The target is a SnoaL-like domain-containing protein from Clostridium, possibly one domain of a longer chain. The site spans several strands and nearby loops.

Target sequence: MKEREEVIKEYFNSWVIRDESVLEKVFEEDIMYIECYGPAYKGIGQVKKWVTEWYKHGRVIVWNINEFVHNERYSICDWYFECEYDGKLDGFNGVSWIEFSERNKIIKLREYQSKVPNYFPYDTK

The starting minibinder had 87 residues in three helices: GGKELSKKEIEVIKKLFFKFKKELDKEWAKYFEQADSEQARQNVRRQYRIELKNKTAEEAGKQLGLKKKYYVDVFAILDILIALYNN

Co-folded model of the target and the binder:
Amino acid sequence: MKEREEVIKEYFNSWVIRDESVLEKVFEEDIMYIECYGPAYKGIGQVKKWVTEWYKHGRVIVWNINEFVHNERYSICDWYFECEYDGKLDGFNGVSWIEFSERNKIIKLREYQSKVPNYFPYDTK
Amino acid sequence: GGKELSKKEIEVIKKLFFKFKKELDKEWAKYFEQADSEQARQNVRRQYRIELKNKTAEEAGKQLGLKKKYYVDVFAILDILIALYNN
Repeated sequence: MKEREEVIKEYFNSWVIRDESVLEKVFEEDIMYIECYGPAYKGIGQVKKWVTEWYKHGRVIVWNINEFVHNERYSICDWYFECEYDGKLDGFNGVSWIEFSERNKIIKLREYQSKVPNYFPYDTK
Repeated sequence: GGKELSKKEIEVIKKLFFKFKKELDKEWAKYFEQADSEQARQNVRRQYRIELKNKTAEEAGKQLGLKKKYYVDVFAILDILIALYNN
């Protein structure tokens, strides 16, 4: 499980430091990546195309992992993500559901996002 | 980016920053009050600063005729203003 955590951390950090060489190290060739915005990428070639195009438009400010949960099938982490994209800042919480191959490479990754901050619309404190 | 903003352009950005800060301080007071943990306050602060910077840069860009590729320079100025005038 610690080896899985290091792979995930390396992937997240690759966006912050813009090191595209990490993608081949952490992803299987037939990776299925489902982005929280809706797009999905089938295979390392599409992931690389996505990352290259994304960098033309934006920069990742932070991608901080809060906690990991694992079972035999899945590695799951929650996180905070913040970026600048086409002149606009964005920030949100999210969760990644991740499956690994026998080679300890990511073969499936699905993202979900949630707004920040949470608030209490019926609390008058 | 990489545009050096003039003294006049910076004064426009500063004026808009204080205008939106005044508005947002009122609108966001409840979120800061409701935040009852350090992590919750950090999340509120992050989103407040994002909204303040986005509103200021969008309006400054319109008034100054700045293309969006130069907003990185506006955000750099706004980060300085936040460090000086927000807690």

On the target, the site included a strand-and-loop stretch from Tyr80 to Gly91 and a loop running from Val116 to Lys125. All structures and binding effects here were computed, and none were measured. Each step mutated the template, the best design up to that point.

## Step 1: I50V/Y71E

The binder's Ile50 rested against target Glu82 and Leu89, and its Tyr71 against Gly87. With I50V/Y71E, predicted affinity decreased sharply, and no reliable binding pose emerged. Trimming the isoleucine and trading a ring for a charge may both have weakened packing.

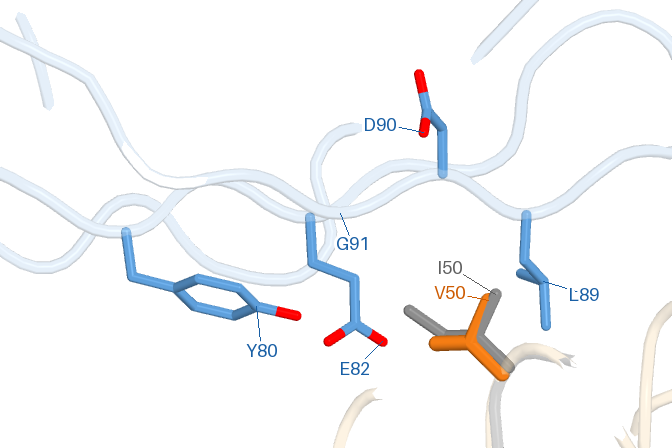
I50V overlaid on the earlier pose, with the old side chain gray, the new one orange and target residues, including Glu82 and Leu89, blue. Dashes in these pictures mark polar contacts in a single prediction; the text counts only contacts that most of the models share.

## Step 2: Y31F/E33Y/N43Y/K68Y

Binder Tyr31 touched target Tyr119 and Glu33 touched Lys125, while Asn43 grazed Asn93 and Pro117, and Lys68 grazed Asp86 and Gly87. The variant came out far behind in the prediction, with its placement uncertain. The added tyrosines may have crowded the interface.

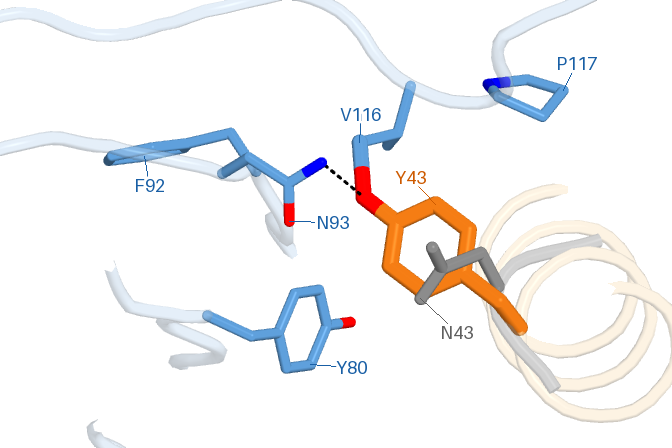
N43Y near target Asn93, Val116 and Pro117.

## Step 3: E33N/N54Q

Binder Glu33 lay against target Lys125, and Asn54 packed against Leu89 and hydrogen-bonded to its backbone. Predicted affinity decreased. Gln54 kept the bond but packed against Lys88, and Asn33 only brushed Lys125. Binder Gln47 also lost its hydrogen bond to the target's Gly91 backbone, so the longer glutamine may have shifted the helix.

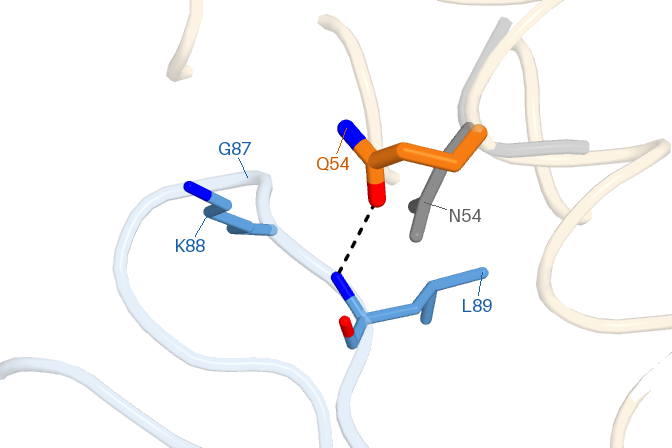
N54Q beside target Lys88 and Leu89.

## Step 4: K22P/E33D

Binder Lys22 had no lasting target contact, while Glu33 leaned on target Lys125. This pair was expected to enhance affinity and became the template. Pro22 stayed clear of the target and Asp33 hardly reached Lys125, so these contacts do not explain the gain. Close packing at position 33 appeared dispensable.

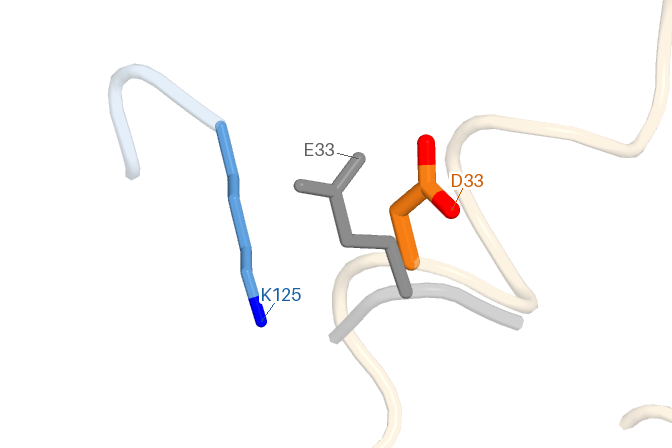
E33D and target Lys125.

## Step 5: K7E/L24V/Q39D/L84K

None of these binder residues touched the target consistently. Predicted affinity increased, and all four mutations were carried forward. The replacements made no steady contact either. An indirect effect on the binder's shape or charge is possible, but no single mutation can be credited.

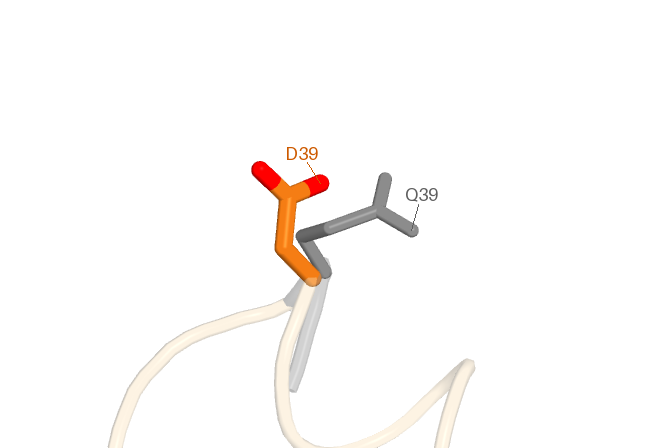
Q39D, with no target residue close enough to be drawn.

## Step 6: Q34H/R46D

Binder Gln34 packed against target Phe120 and hydrogen-bonded to its backbone, and Arg46 lay on Tyr80. The variant fell behind in the prediction. His34 touched Lys125 instead, while Asp46 kept Tyr80 but sat near the like-charged Glu82. Binder Arg49 gained a salt bridge to Glu82, and Val72 lost a contact the template made with target Arg59. The missing hydrogen bond and the charge repulsion probably outweighed the new bridge.

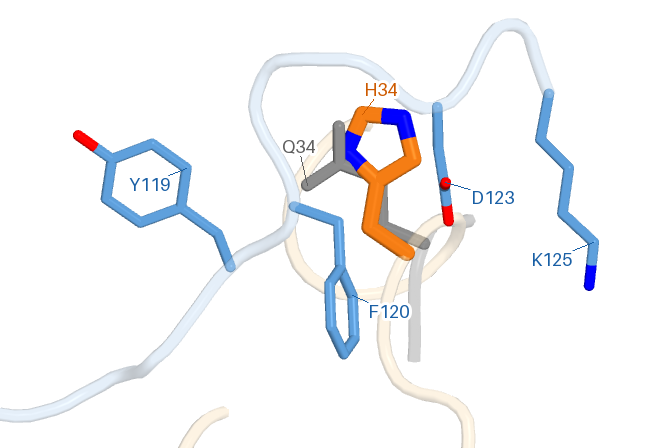
Q34H near target Phe120 and Lys125.

## Step 7: N43D/V44Y/V72L/F75L

In the template, Asn43 touched target Val116, Val44 touched Pro117, Val72 touched Arg59, and Phe75 covered Glu84, Gly87 and Leu89. A large drop in predicted affinity followed, with no dependable pose. Enlarging both valines while removing a broad ring may have spoiled the fit.

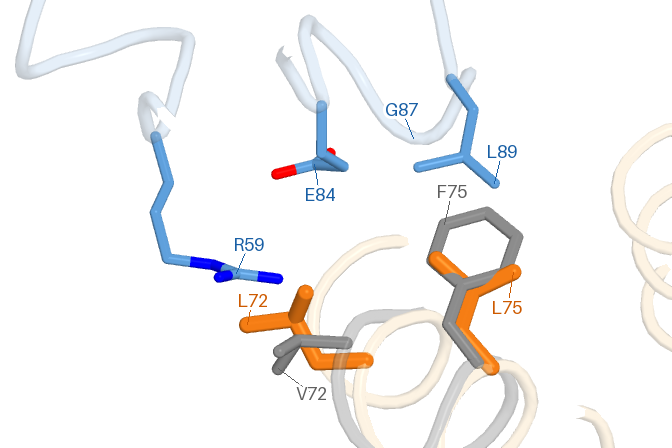
F75L and V72L near target Arg59, Glu84, Gly87 and Leu89.

## Step 8: Y31L/R46E/Q47W/Y71R

Binder Tyr31 met target Tyr119, Arg46 met Tyr80, Gln47 met Val116 and Pro117, and Tyr71 met Gly87. The set was expected to reduce affinity greatly. The replacements kept those partners, Leu31 added Pro117, Arg71 hydrogen-bonded to the Gly87 backbone, and binder Arg49 formed a salt bridge with Glu82. However, binder Trp28 and Val44 came off Pro117, and Val72 off Arg59. The bulky tryptophan may have pushed the surfaces apart.

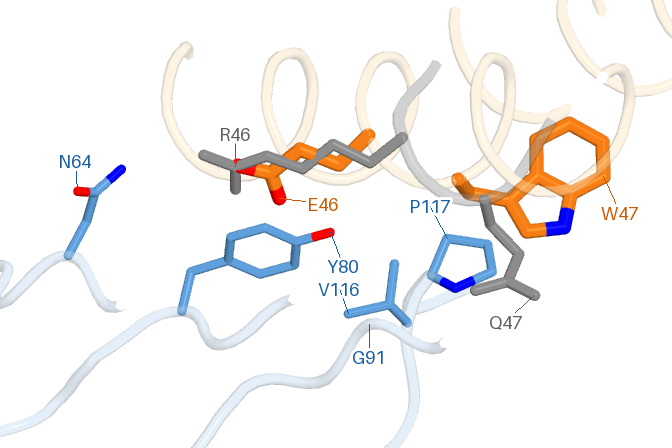
Q47W and R46E near target Tyr80, Val116 and Pro117.

## Step 9: Q34L/D36A/R46H/Y71F

Binder Gln34 held target Phe120 and its backbone, Asp36 had no steady partner, Arg46 touched Tyr80, and Tyr71 touched Gly87. Predicted affinity decreased steeply. His46 and Phe71 kept their partners and Ala36 reached Phe120, but Leu34 only skimmed Tyr119, Phe120 and Asp123, and binder Val72 left Arg59. A leucine side chain cannot hydrogen-bond, which likely contributed.

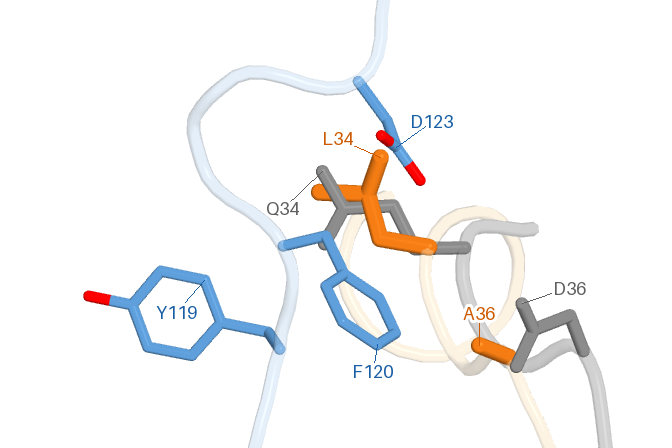
Q34L and D36A near target Tyr119, Phe120 and Asp123.

## Step 10: N43F/I50V/K53A/K68A

Binder Asn43 contacted target Val116, Ile50 contacted Glu82 and Leu89, Lys53 also contacted Leu89, and Lys68 contacted Asp86. The prediction put this variant far behind and could not place it confidently. Shortening positions 50 and 53 together plausibly left the hydrophobic Leu89 poorly covered.

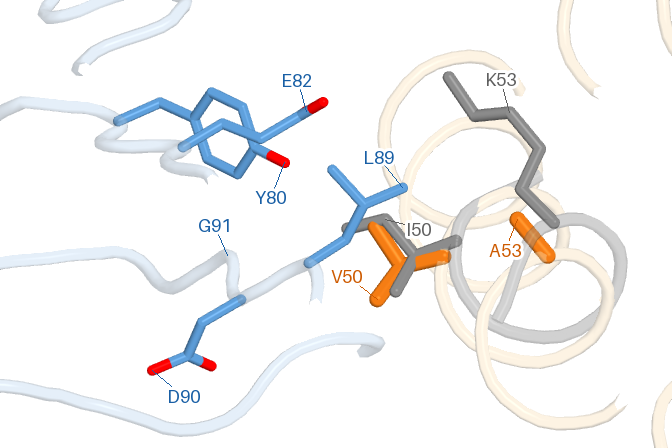
I50V and K53A near target Glu82 and Leu89.

## Step 11: I50T/F75I

Binder Ile50 and Phe75 shared target Leu89, with Ile50 also touching Glu82 and Phe75 touching Glu84 and Gly87. Predicted affinity fell heavily, and the pose became uncertain. Threonine is smaller and more polar than isoleucine, and isoleucine lacks phenylalanine's flat face, so both may have loosened the packing around Leu89.

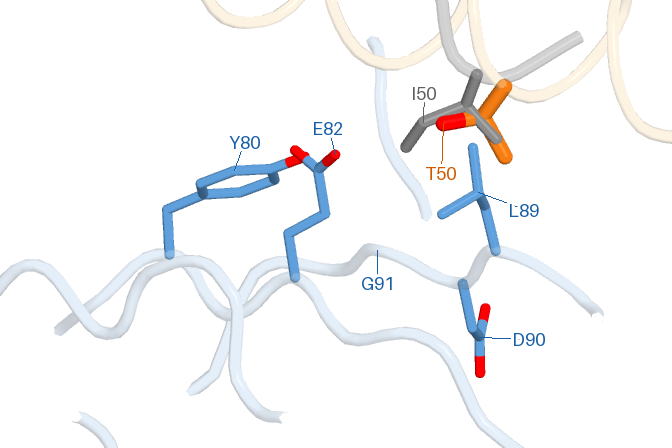
I50T near target Glu82 and Leu89.

## Step 12: Y31R/R46T/Q47H/N54H

Binder Tyr31 sat on target Tyr119, Arg46 on Tyr80, and Gln47 on Val116 and Pro117, while Asn54 bonded to the Leu89 backbone. These mutations were expected to reduce affinity severely, and no trustworthy pose was found. Histidine can hydrogen-bond, but its rigid ring may not suit the spaces these amides occupied.

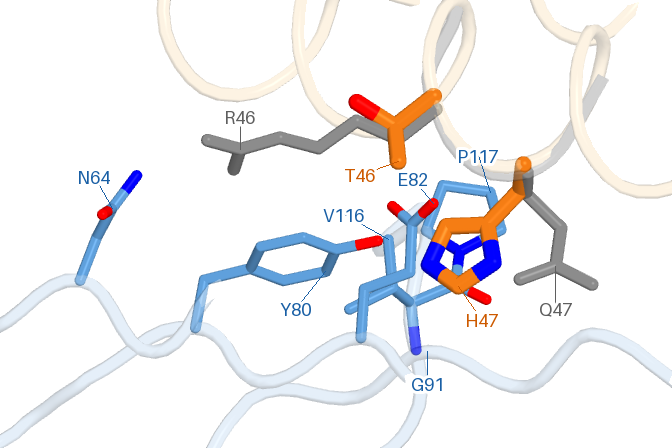
Q47H and R46T overlaid on the earlier pose, near target Tyr80, Val116 and Pro117.

## Step 13: Y31L/R46L/Q47N/K53R

Binder Tyr31, Arg46 and Lys53 touched target Tyr119, Tyr80 and Leu89 respectively, and Gln47 touched Val116 and Pro117. The variant trailed far behind in the prediction, without a convincing pose. Asparagine keeps glutamine's amide but has less reach, one possible cause among several.

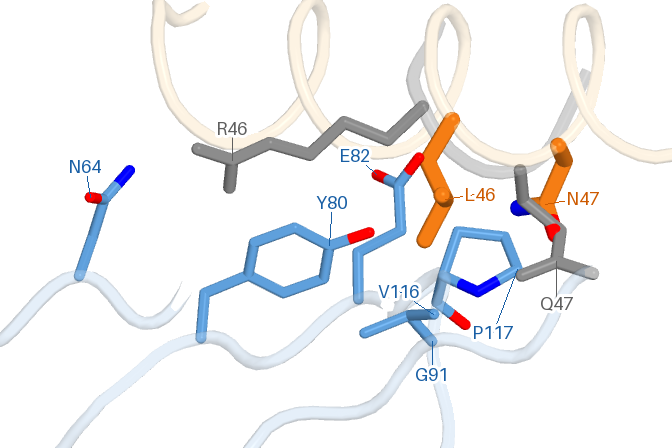
Q47N and R46L near target Tyr80, Val116 and Pro117.

## Step 14: R46P/N54Y/K68R/F75R

Binder Arg46 lay on target Tyr80, Asn54 bonded to Leu89, Lys68 touched Asp86, and Phe75 spanned Glu84, Gly87 and Leu89. Predicted affinity decreased drastically, leaving the binding mode unresolved. Proline may have distorted the second helix, and the changes at 54 and 75 may have disrupted the fit around Leu89.

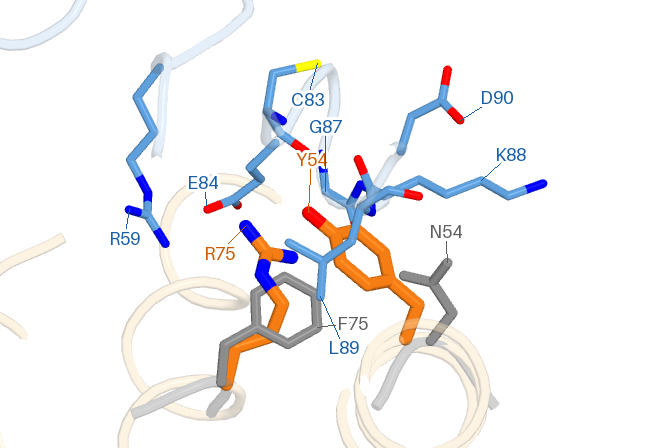
N54Y and F75R overlaid on the earlier pose, near target Glu84, Gly87 and Leu89.

## Step 15: W28Y/Y31F/N43Q/R49A

Binder Trp28 touched target Pro117, Tyr31 touched Tyr119, Asn43 touched Val116, and Arg49 had no steady partner. The variant came out ahead in the prediction and became the template. Tyr28 retained Pro117, Phe31 and Gln43 each added it to their contacts, and Ala49 stayed unengaged. Fuller enclosure of the proline, whose ring suits aromatic neighbours, may explain the gain. Y31F was also in step 2, suggesting that the trouble there lay with its companions.

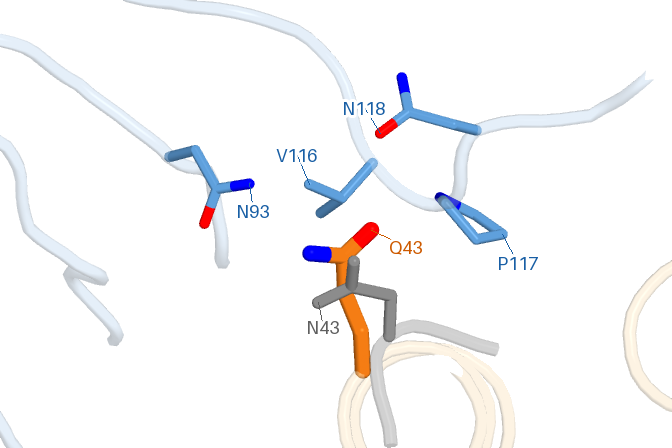
N43Q beside target Val116 and Pro117.

## Step 16: E51D/T56V

Neither Glu51 nor Thr56 of the binder made steady contact with the target. Predicted affinity was essentially unchanged, and the template was kept. Asp51 and Val56 were likewise uninvolved, consistent with modest changes outside the interface.

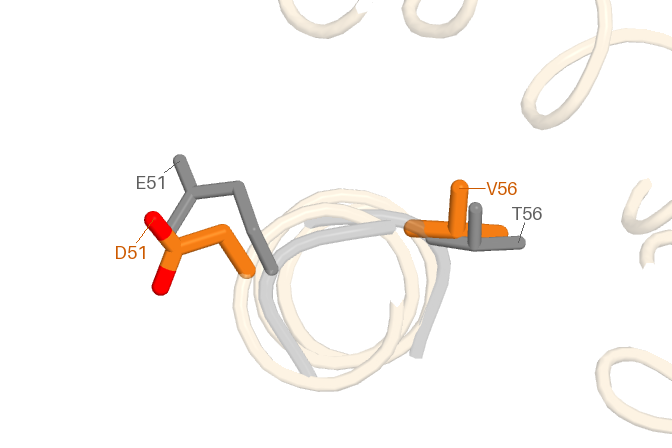
E51D and T56V, with no target residue near enough to be drawn.

## Step 17: Q47F/I50V

Binder Gln47 now hydrogen-bonded to target Tyr80 while packing against Val116 and Pro117, and Ile50 touched Glu82 and Leu89. The pair was expected to reduce affinity considerably. Phe47 kept the packing and added Gly91 but could not make the hydrogen bond. Val50 lost Glu82, and binder Gln43 lost Val116. The extra nonpolar contact apparently did not offset these losses.

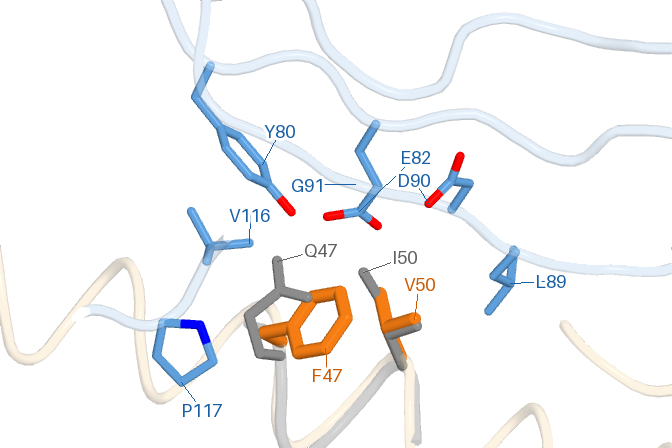
Q47F and I50V near target Tyr80, Glu82, Leu89, Val116 and Pro117.

## Step 18: Y28R/Q47M

Binder Tyr28 rested on target Pro117, and Gln47 bonded to Tyr80 while touching Val116 and Pro117. Predicted affinity decreased. Met47 packed against Gly91, Val116 and Pro117 without the hydrogen bond, Arg28 found no steady partner, and binder Phe31 slipped off Pro117. A new salt bridge from binder Arg46 to Glu82 seemingly could not compensate.

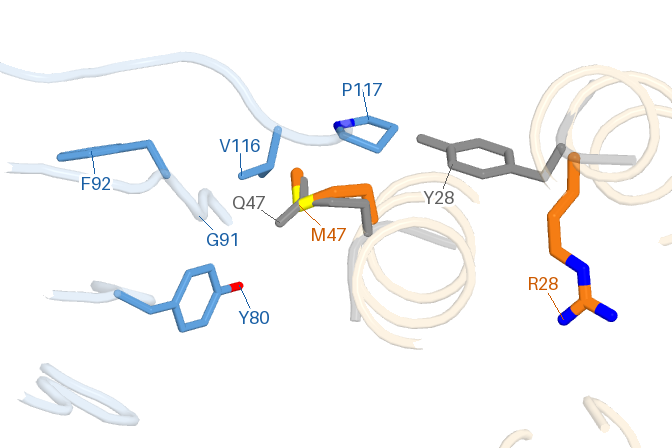
Q47M and Y28R near target Tyr80, Gly91, Val116 and Pro117.

## Step 19: Q34L/Q43M/N54M/K68R

Binder Gln34 and Asn54 bonded to the backbones of target Phe120 and Leu89, Gln43 touched Val116 and Pro117, and Lys68 touched Asp86. This variant landed far behind in the prediction, with no well-defined pose. Removing both backbone-binding amides at once is a plausible cause.

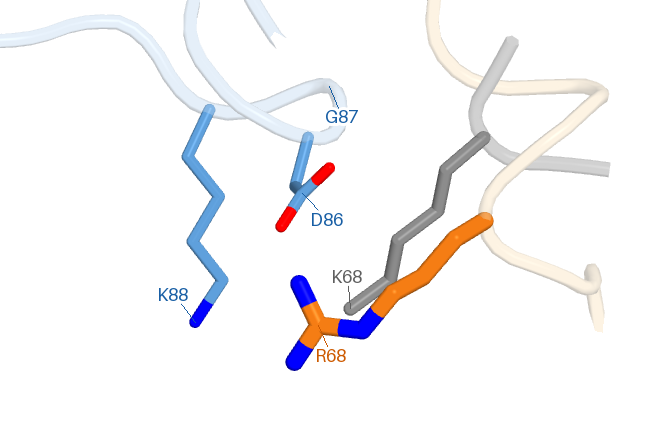
K68R near target Asp86, Gly87 and Lys88.

## The best design and what the target wants

The best design came from step 15. It carried K7E/K22P/L24V/W28Y/Y31F/E33D/Q39D/N43Q/R49A/L84K, had a confidently modelled interface, and came out far ahead of the start in the prediction.

Final sequence: GGKELSEKEIEVIKKLFFKFKPEVDKEYAKFFDQADSEDARQQVRRQYAIELKNKTAEEAGKQLGLKKKYYVDVFAILDILIAKYNN

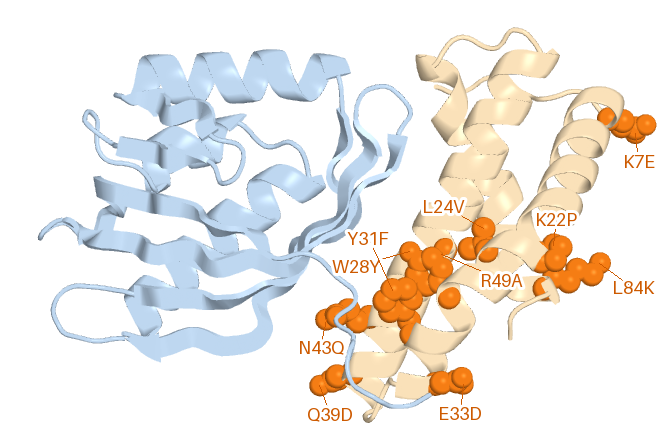
The final complex, with the target pale blue, the binder pale orange and side chains that differ from the start as orange spheres.

Because mutations always came in groups, the preferences at each position are inferences. The predictions favor close packing around two nonpolar target residues. Pro117 was enclosed by the binder's aromatic Tyr28 and Phe31, with Gln43 and Gln47 also covering Val116. Leu89 was covered by a full-sized hydrophobic Ile50, a long Lys53 and an aromatic Phe75.

They also favor amides of the right length for hydrogen bonding: binder Gln34 to the target's Phe120 backbone, Gln47 to Tyr80, and Asn54 to the Leu89 backbone. Every variant replacing one of these fell behind in the prediction, as did every variant replacing Ile50, Phe75 or Arg46, which lay on Tyr80. Around this core, binder Lys68, Tyr71 and Val72 touched target Asp86, Gly87 and Arg59, and Lys30 hydrogen-bonded to the Lys125 backbone.

The predictions argue against shrinking the side chains around target Leu89, replacing those three amides with rings or nonpolar groups, and placing an acid at binder position 46 near target Glu82. A new salt bridge to Glu82 never made up for the losses that came with it.